User: The target is an HTH cro/C1-type domain-containing protein from Clostridium: MLSAEKMKHLRLLHGISQVELGKEMGISKNLISMVENRKQNYTQEWHDKYINAIYKVAAEKKKEILKSNDIQEIEEKAEETKKNLEKETKK

The starting nanobody, numbered sequentially along its chain, is: DVQLVESGGGVVQPGGSLRLSCVASGYPVIFLETGWYRQAPGKEREKVAHIDLFGFISYADSAKGRFTISRDESKNTVYLQMNSLRPEDTAAYYCRAYRDLTDTDYWGQGTLVTVSS

A model of the two together, with the target as the first chain:
Amino acid sequence: MLSAEKMKHLRLLHGISQVELGKEMGISKNLISMVENRKQNYTQEWHDKYINAIYKVAAEKKKEILKSNDIQEIEEKAEETKKNLEKETKK
Amino acid sequence: DVQLVESGGGVVQPGGSLRLSCVASGYPVIFLETGWYRQAPGKEREKVAHIDLFGFISYADSAKGRFTISRDESKNTVYLQMNSLRPEDTAAYYCRAYRDLTDTDYWGQGTLVTVSS
């Protein structure tokens, strides 16, 4: 089980806002903030939901990036951008 | 949207057991605050058992040691195991779910529990 600080760092590493994560988990960003700032205790079950939500949102963001890259690819013809993106956002 | 359907009520002798079920549809119960409430005739509705948004469980004093709340993610169901039943446990039992993001309460139709000798 990750500490509250490590959970926050994982969320930030994936570029996910508290609002985005809250939409996935069905809770307000304020409740997420309370956990991340050690103002609210949580169970192992809740921790696992948090981690799973991070990876689910990360996968969804990768999908949206690929849609944008279709338009950008037509304009720029940047195959290396796709390679770097795949390398960075693999899931 | 979220719908809750209770079952498992009935007539039972003092000292008996019943297991109530609350099947949810429209949203996963693991992301909801869930609980069981009861209302006896002529009395106010009271909380019996509760699982909060962070997974912590609490019970009313009248239920501690006799009742157990649990949930089954695969069946999207919340349970109330009631043991050592007493006549004062006679009531309509209601499942409640709360979705924090939308600030919305959901209630089932209730299931009747009668404990009589």
């Amino acid at each position: 089980m990750l500490s509250a600080e490590k959970m926050k760092h994982l969320r930030l590493l994936h570029g996910i806002s508290q609002v985005e994560l809250g939409k996935e988990m069905g809770i307000s960003k304020n409740l997420i903030s309370m956990v991340e700032n050690r103002k609210q205790n949580y169970t192992q079950e809740w921790h696992d939901k948090y981690i799973n939500a991070i990876y689910k949102v990360a996968a969804e963001k990768k999908k949206e990036i690929l849609k944008s890259n279709d338009i950008q690819e037509i304009e720029e013809k940047a195959e290396e951008t796709k390679k770097n993106l795949e390398k960075e956002t693999k899931k | 949207d979220v719908q809750l359907v209770e079952s498992g009520g009935g007539v039972v002798q003092p000292g008996g057991s019943l297991r109530l079920s609350c099947v949810a549809s429209g949203y996963p119960v693991i992301f909801l605050e869930t609980g069981w409430y009861r209302q006896a005739p002529g009395k106010e509705r009271e909380k019996v058992a509760h699982i909060d948004l962070f997974g912590f469980i609490s019970y009313a004093d009248s239920a501690k040691g006799r009742f157990t709340i649990s949930r089954d993610e695969s069946k999207n169901t919340v349970y109330l195991q009631m043991n050592s039943l007493r006549p004062e446990d006679t009531a309509a039992y209601y499942c409640r779910a709360y979705r924090d993001l939308t600030d919305t309460d959901y209630w089932g139709q209730g299931t009747l529990v009668t404990v009589s000798s």

Reply: None of these binders has been made or tested, so all structures and binding effects are predictions.

User: Does I30S/D100E strengthen the binder's hold on the target?

Reply: Yes, it strengthens predicted binding, and this mutant becomes the incumbent, the design to beat. In CDR1, Ser30 keeps the backbone hydrogen bond to target Lys49 but loses isoleucine's packing there. In CDR3, Glu100 keeps aspartate's hydrogen bonds to target Ser28 and contact with Leu31, while leaving Ile27. Neither mutation can be credited alone.

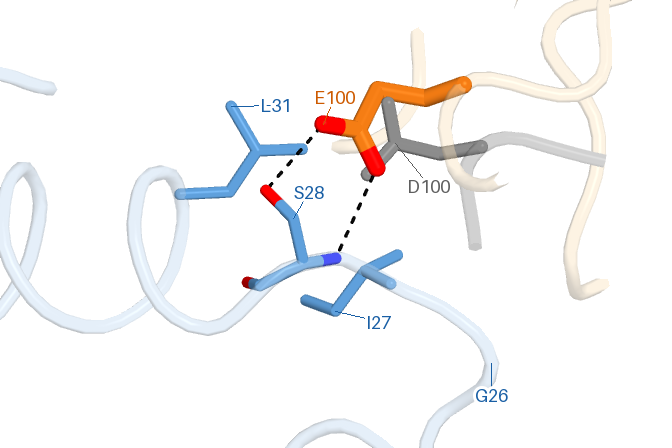
D100E beside target Ile27, Ser28 and Leu31, with the old side chain gray, the new one orange and the target's residues blue. In every panel, a dashed line is a polar contact in that particular model; the discussion ignores those that don't recur across predictions.

User: Does L101D reduce binding?

Reply: Yes, it reduces predicted binding. In CDR3, Leu101 lies against target Gly26, Ile27 and Ser28. Aspartate loses the Ser28 contact, and its charge probably suits this uncharged patch poorly.

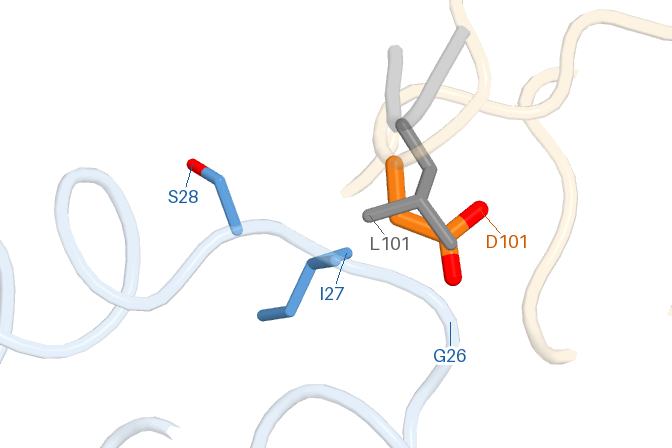
L101D beside target Gly26, Ile27 and Ser28.

User: Imagine the incumbent with only Y27K changed. How would its affinity compare?

Reply: Predicted affinity is roughly unchanged, so the incumbent stays. Tyr27 in CDR1 only grazes target Gly26, and lysine finds no lasting partner, suggesting that this position contributes little.

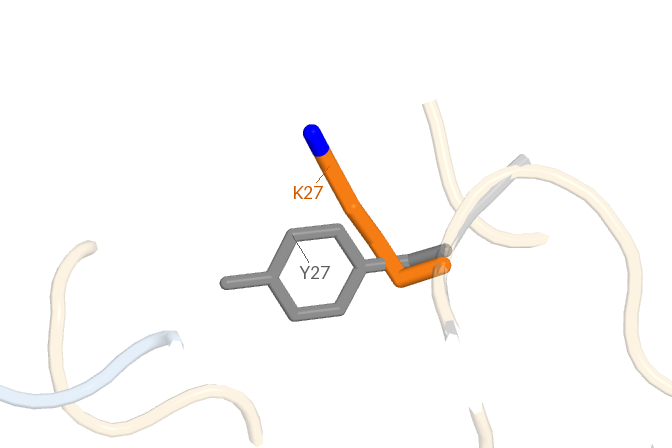
Y27K, with the old binder laid onto the new pose and no target residue near enough to draw.

User: Relative to the incumbent, would F54I raise or lower binding?

Reply: It is predicted to lower it sharply. Phe54 in CDR2 nestles among target Leu31, Val35, Gln40 and Trp46, while its backbone hydrogen-bonds to Thr43. The mutant cannot be placed reliably on the target, which suggests that hydrophobicity alone cannot replace the ring.

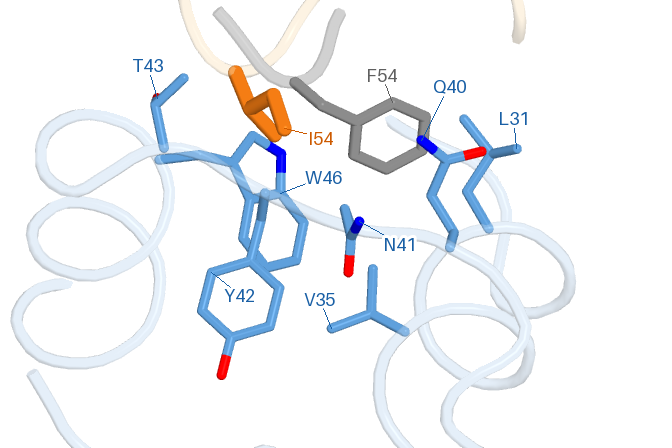
F54I overlaid on the earlier pose, among target Leu31, Val35, Gln40 and Trp46.

User: Does F54S/F56E strengthen binding?

Reply: No, predicted binding gets far weaker, with no dependable pose. The binder gives up both Phe54 and Phe56, which rests on target Asn41, Tyr42 and Thr43. Polar replacements probably cannot supply that packing, though their effects are not separated.

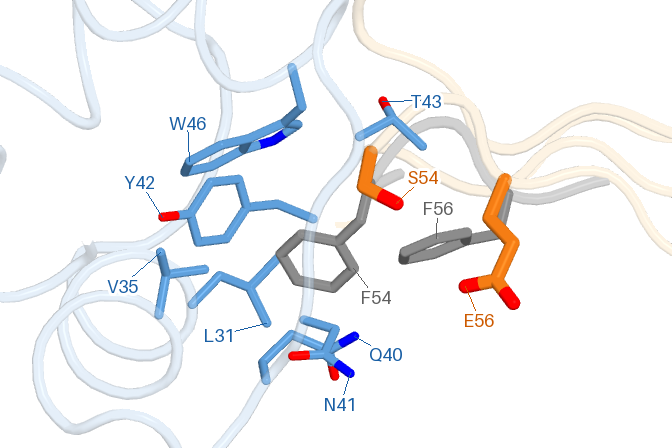
F54S/F56E overlaid on the earlier pose, near target Asn41, Tyr42, Thr43 and Trp46.

User: Does E100D/D103G reduce binding?

Reply: Yes, computed binding falls. Binder Asp100 still hydrogen-bonds to target Ser28 and regains Ile27, while CDR3 position 103 has no stable contact before or after. The contacts don't explain the decline.

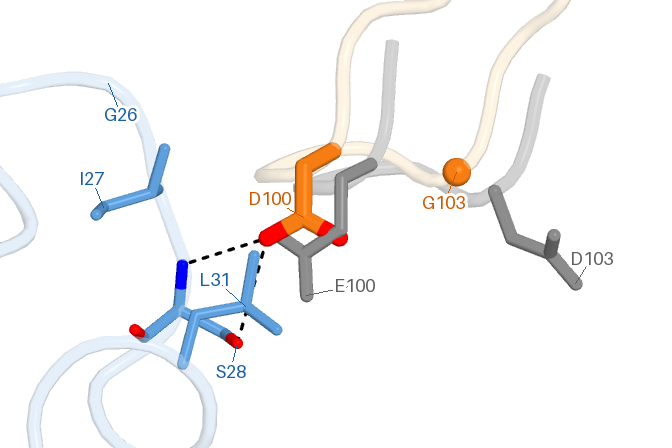
E100D/D103G with target Ile27, Ser28 and Leu31.

User: Imagine a mutant differing only by S30R/L53N. How would its affinity compare?

Reply: Its predicted affinity is far lower, and its placement is uncertain. In the incumbent, Ser30 bonds to target Lys49, and Leu53 in CDR2 leans on target Ile27. Arginine might repel the lysine, and asparagine might forfeit hydrophobic packing; either or both could matter.

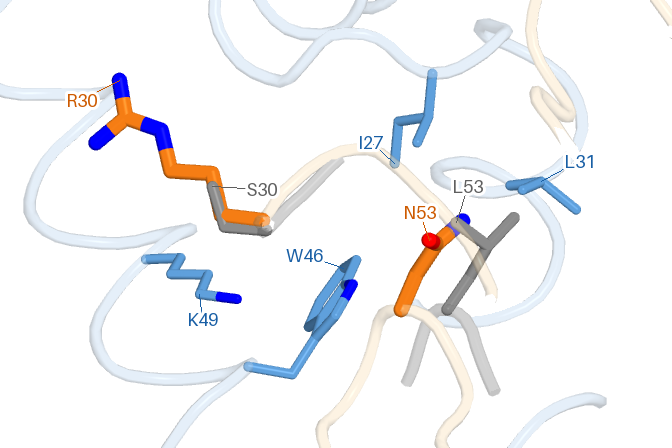
S30R/L53N overlaid on the earlier pose, near target Ile27, Trp46 and Lys49.

User: Would E100W be expected to raise or lower binding?

Reply: Lower it greatly, by prediction, and no convincing pose emerges. Tryptophan is bulky and lacks the carboxylate with which binder Glu100 accepts hydrogen bonds from target Ser28, a plausible reason for the loss.

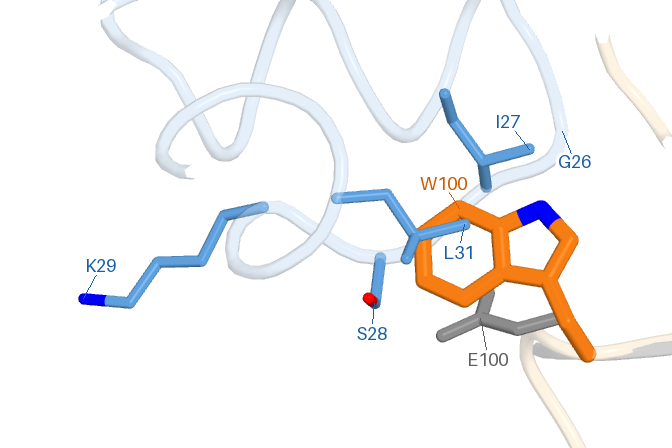
E100W overlaid on the earlier pose, near target Ser28, Lys29 and Leu31.

User: Does E100I strengthen the binder's hold?

Reply: No, modelled binding gets far weaker, again without a reliable pose. Isoleucine is much smaller than tryptophan, so losing the hydrogen bonds to target Ser28 is a likelier shared cause than bulk.

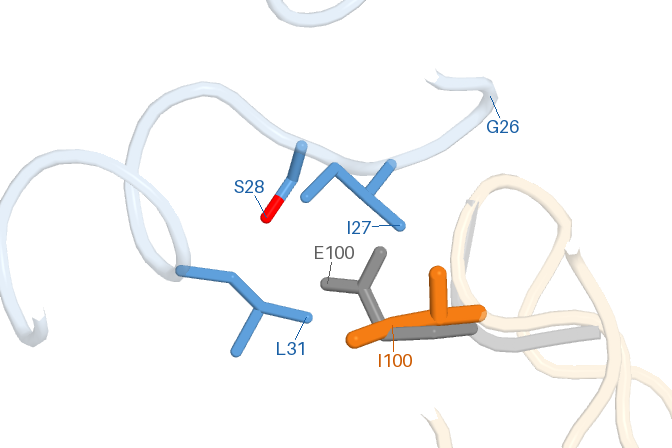
E100I overlaid on the earlier pose, near target Ile27, Ser28 and Leu31.

User: Does F31N/F54T reduce binding?

Reply: Yes, predicted binding drops steeply, leaving no trustworthy pose. The binder loses the ring of Phe31, which covers target Met25 and Gly26, along with that of Phe54. Given F54I, the latter loss might suffice.

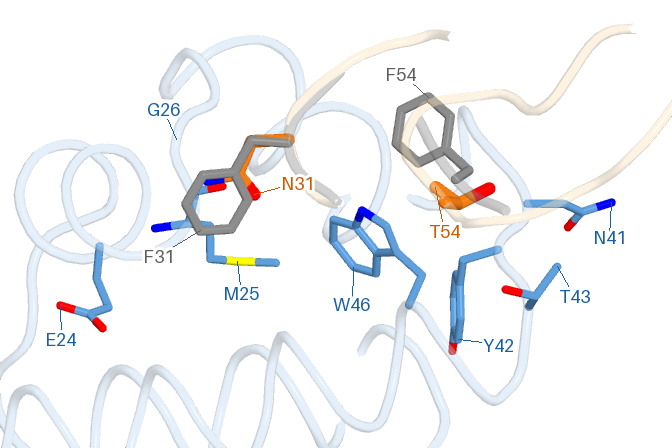
F31N/F54T overlaid on the earlier pose, near target Met25, Gly26, Thr43 and Trp46.

User: Imagine the incumbent carrying S30R/L53F. How would its affinity compare?

Reply: Predicted affinity is lower. Binder Phe53 keeps target Ile27 and adds Leu31, but Arg30 loses the backbone hydrogen bond to target Lys49. The salt bridge from framework Arg71 to target Glu45 also disappears. These losses may outweigh the added packing.

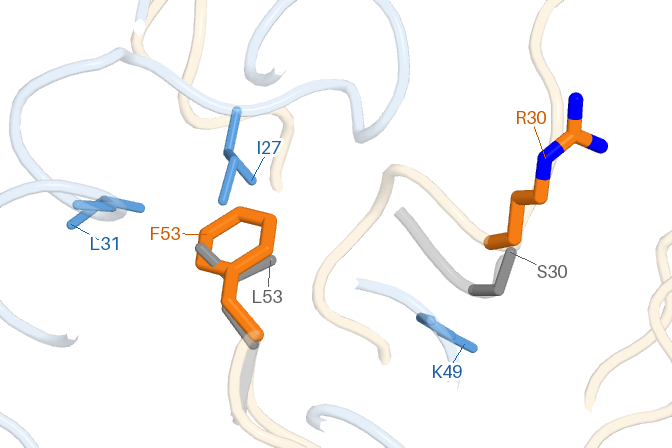
S30R/L53F beside target Ile27, Leu31 and Lys49.

User: Relative to the incumbent, would F56V raise or lower binding?

Reply: It is expected to lower it. Binder Phe56 spans target Asn41, Tyr42 and Thr43, whereas valine merely brushes Thr43. It seems too short to cover this loop.

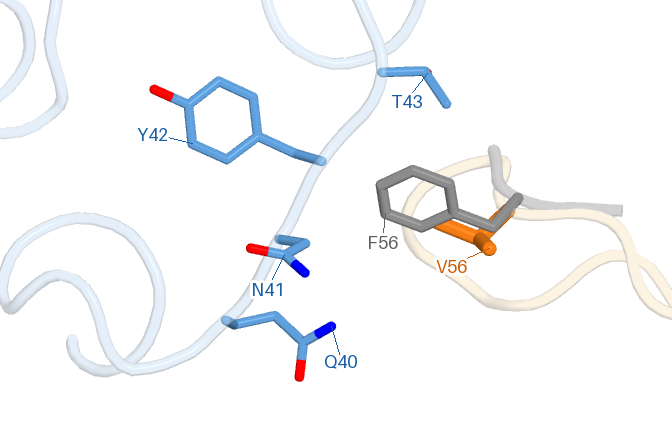
F56V beside target Asn41, Tyr42 and Thr43.

User: Does G55Y strengthen binding?

Reply: Yes, it greatly strengthens predicted binding and becomes the incumbent. Gly55 in CDR2 hardly reaches target Thr43, whereas tyrosine lies against Thr43, Glu45, Trp46 and Lys49. Its ring probably fills unused space, outweighing the loss of binder Ser30's hydrogen bond to target Lys49. Binder Phe54 also gains contact with target Tyr42.

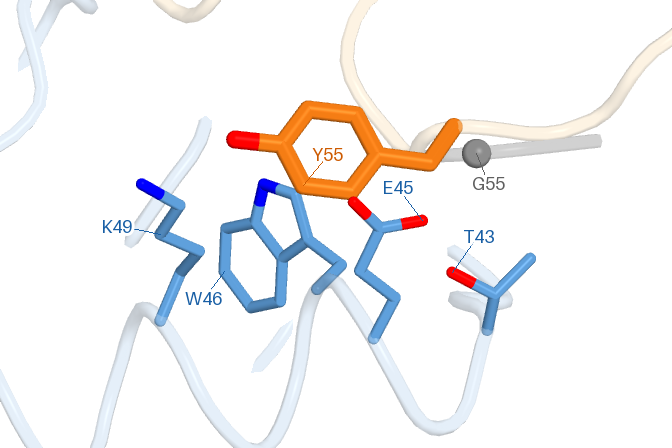
G55Y beside target Thr43, Glu45, Trp46 and Lys49.

User: Does E100D alone reduce binding?

Reply: Yes, it reduces predicted binding sharply. Binder Asp100 retains the hydrogen bonds to target Ser28 and the contact with Leu31, but no longer packs against Ser28. Glutamate's extra methylene may allow better geometry, though the contacts hardly explain so large an effect.

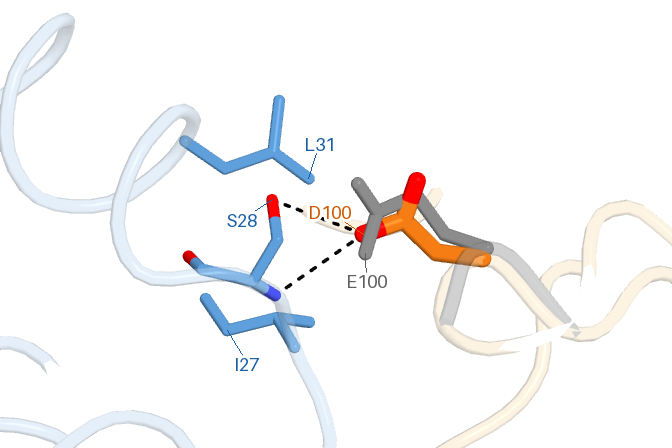
E100D beside target Ile27, Ser28 and Leu31.

User: Imagine changing only F54D. How would affinity compare?

Reply: Predicted affinity is far lower, with no credible pose. Aspartate would put a charge in the largely hydrophobic pocket lined by target Leu31, Val35, Tyr42 and Trp46, probably compounding the loss of the ring.

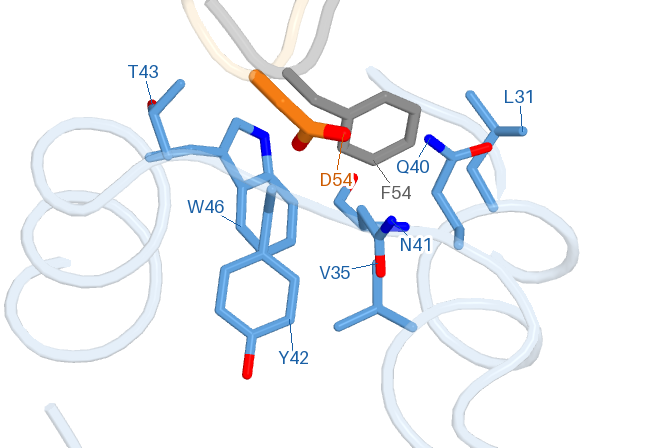
F54D overlaid on the earlier pose, among target Leu31, Val35, Tyr42 and Trp46.

User: Would S30M/F31M be expected to raise or lower binding?

Reply: Raise it, by prediction, making this mutant the incumbent. Binder Met31 covers target Met25 and Gly26 as phenylalanine does, while Met30 only skims target Glu45 and Lys49. Framework Glu73 no longer sits near the like charge of target Glu45. Less repulsion or methionine's flexibility may help, but neither mutation is isolated.

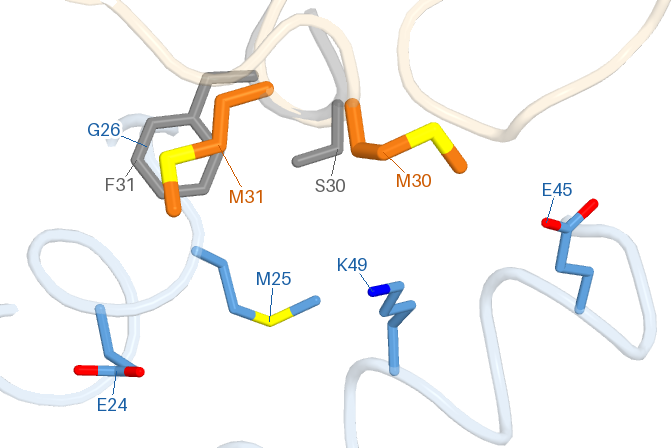
S30M/F31M beside target Met25, Gly26, Glu45 and Lys49.

User: Does L53V/F54Y strengthen the binder's hold?

Reply: No, predicted binding gets far weaker. Binder Val53 trades target Ile27 for Leu31. Binder Tyr54 stays in the pocket but loses target Tyr42 and the backbone-to-backbone hydrogen bond with Thr43. Its hydroxyl may displace the loop, although valine could share the blame.

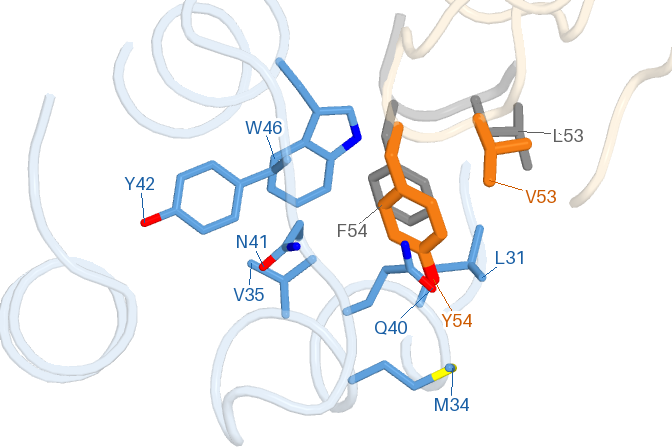
L53V/F54Y among target Leu31, Val35, Gln40, Tyr42 and Trp46.

User: Does L53F/F56A reduce binding?

Reply: Yes, it reduces computed binding. Binder Phe53 again adds target Leu31, but Ala56 loses target Asn41 and Tyr42 and scarcely meets Thr43. As with F56V, uncovering that loop is a plausible cost.

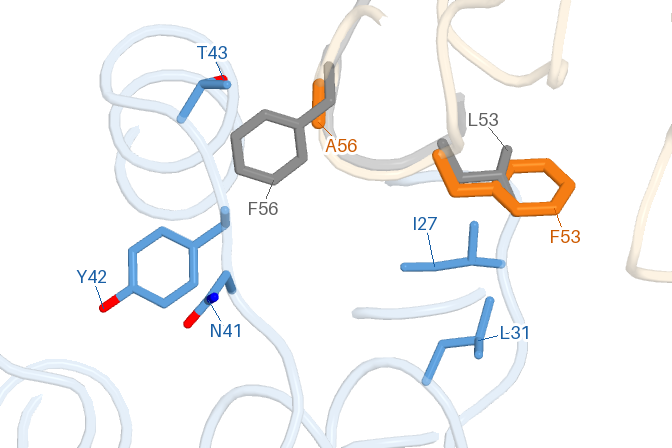
L53F/F56A beside target Ile27, Leu31, Asn41, Tyr42 and Thr43.

User: Which design is best overall?

Reply: The incumbent, carrying I30M/F31M/G55Y/D100E relative to the start, is predicted to bind far better than that design, with a confidently modelled interface: DVQLVESGGGVVQPGGSLRLSCVASGYPVMMLETGWYRQAPGKEREKVAHIDLFYFISYADSAKGRFTISRDESKNTVYLQMNSLRPEDTAAYYCRAYRELTDTDYWGQGTLVTVSS

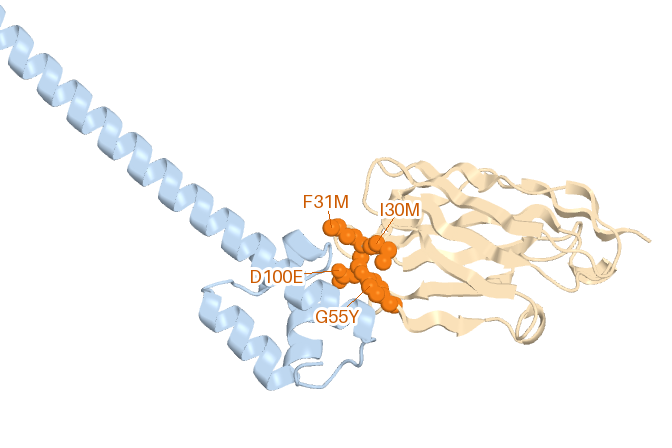
The whole final complex, with the target pale blue, the binder pale orange and side chains that differ from the start as orange spheres.

User: What does this target want from a binder?

Reply: The predictions favor an aromatic run in CDR2: Phe54 in the pocket around target Leu31, Val35 and Trp46, Tyr55 against the target helix bearing Glu45 and Lys49, and Phe56 across the target loop from Asn41 to Thr43. In CDR3, they favor Glu100 hydrogen-bonding to target Ser28. Hydrophobic binder residues Met31, Leu53 and Leu101 cover the target's stretch from Met25 to Ile27, and framework Glu73 forms a salt bridge with target Lys49.

On the binder, they disfavor aliphatic, polar or charged replacements for Phe54, small side chains at 56, a shorter acid or a hydrophobic residue at 100, and aspartate at 101. Arg30, Tyr54 and replacements for Leu53 also look unfavorable, though they appear only in paired mutations.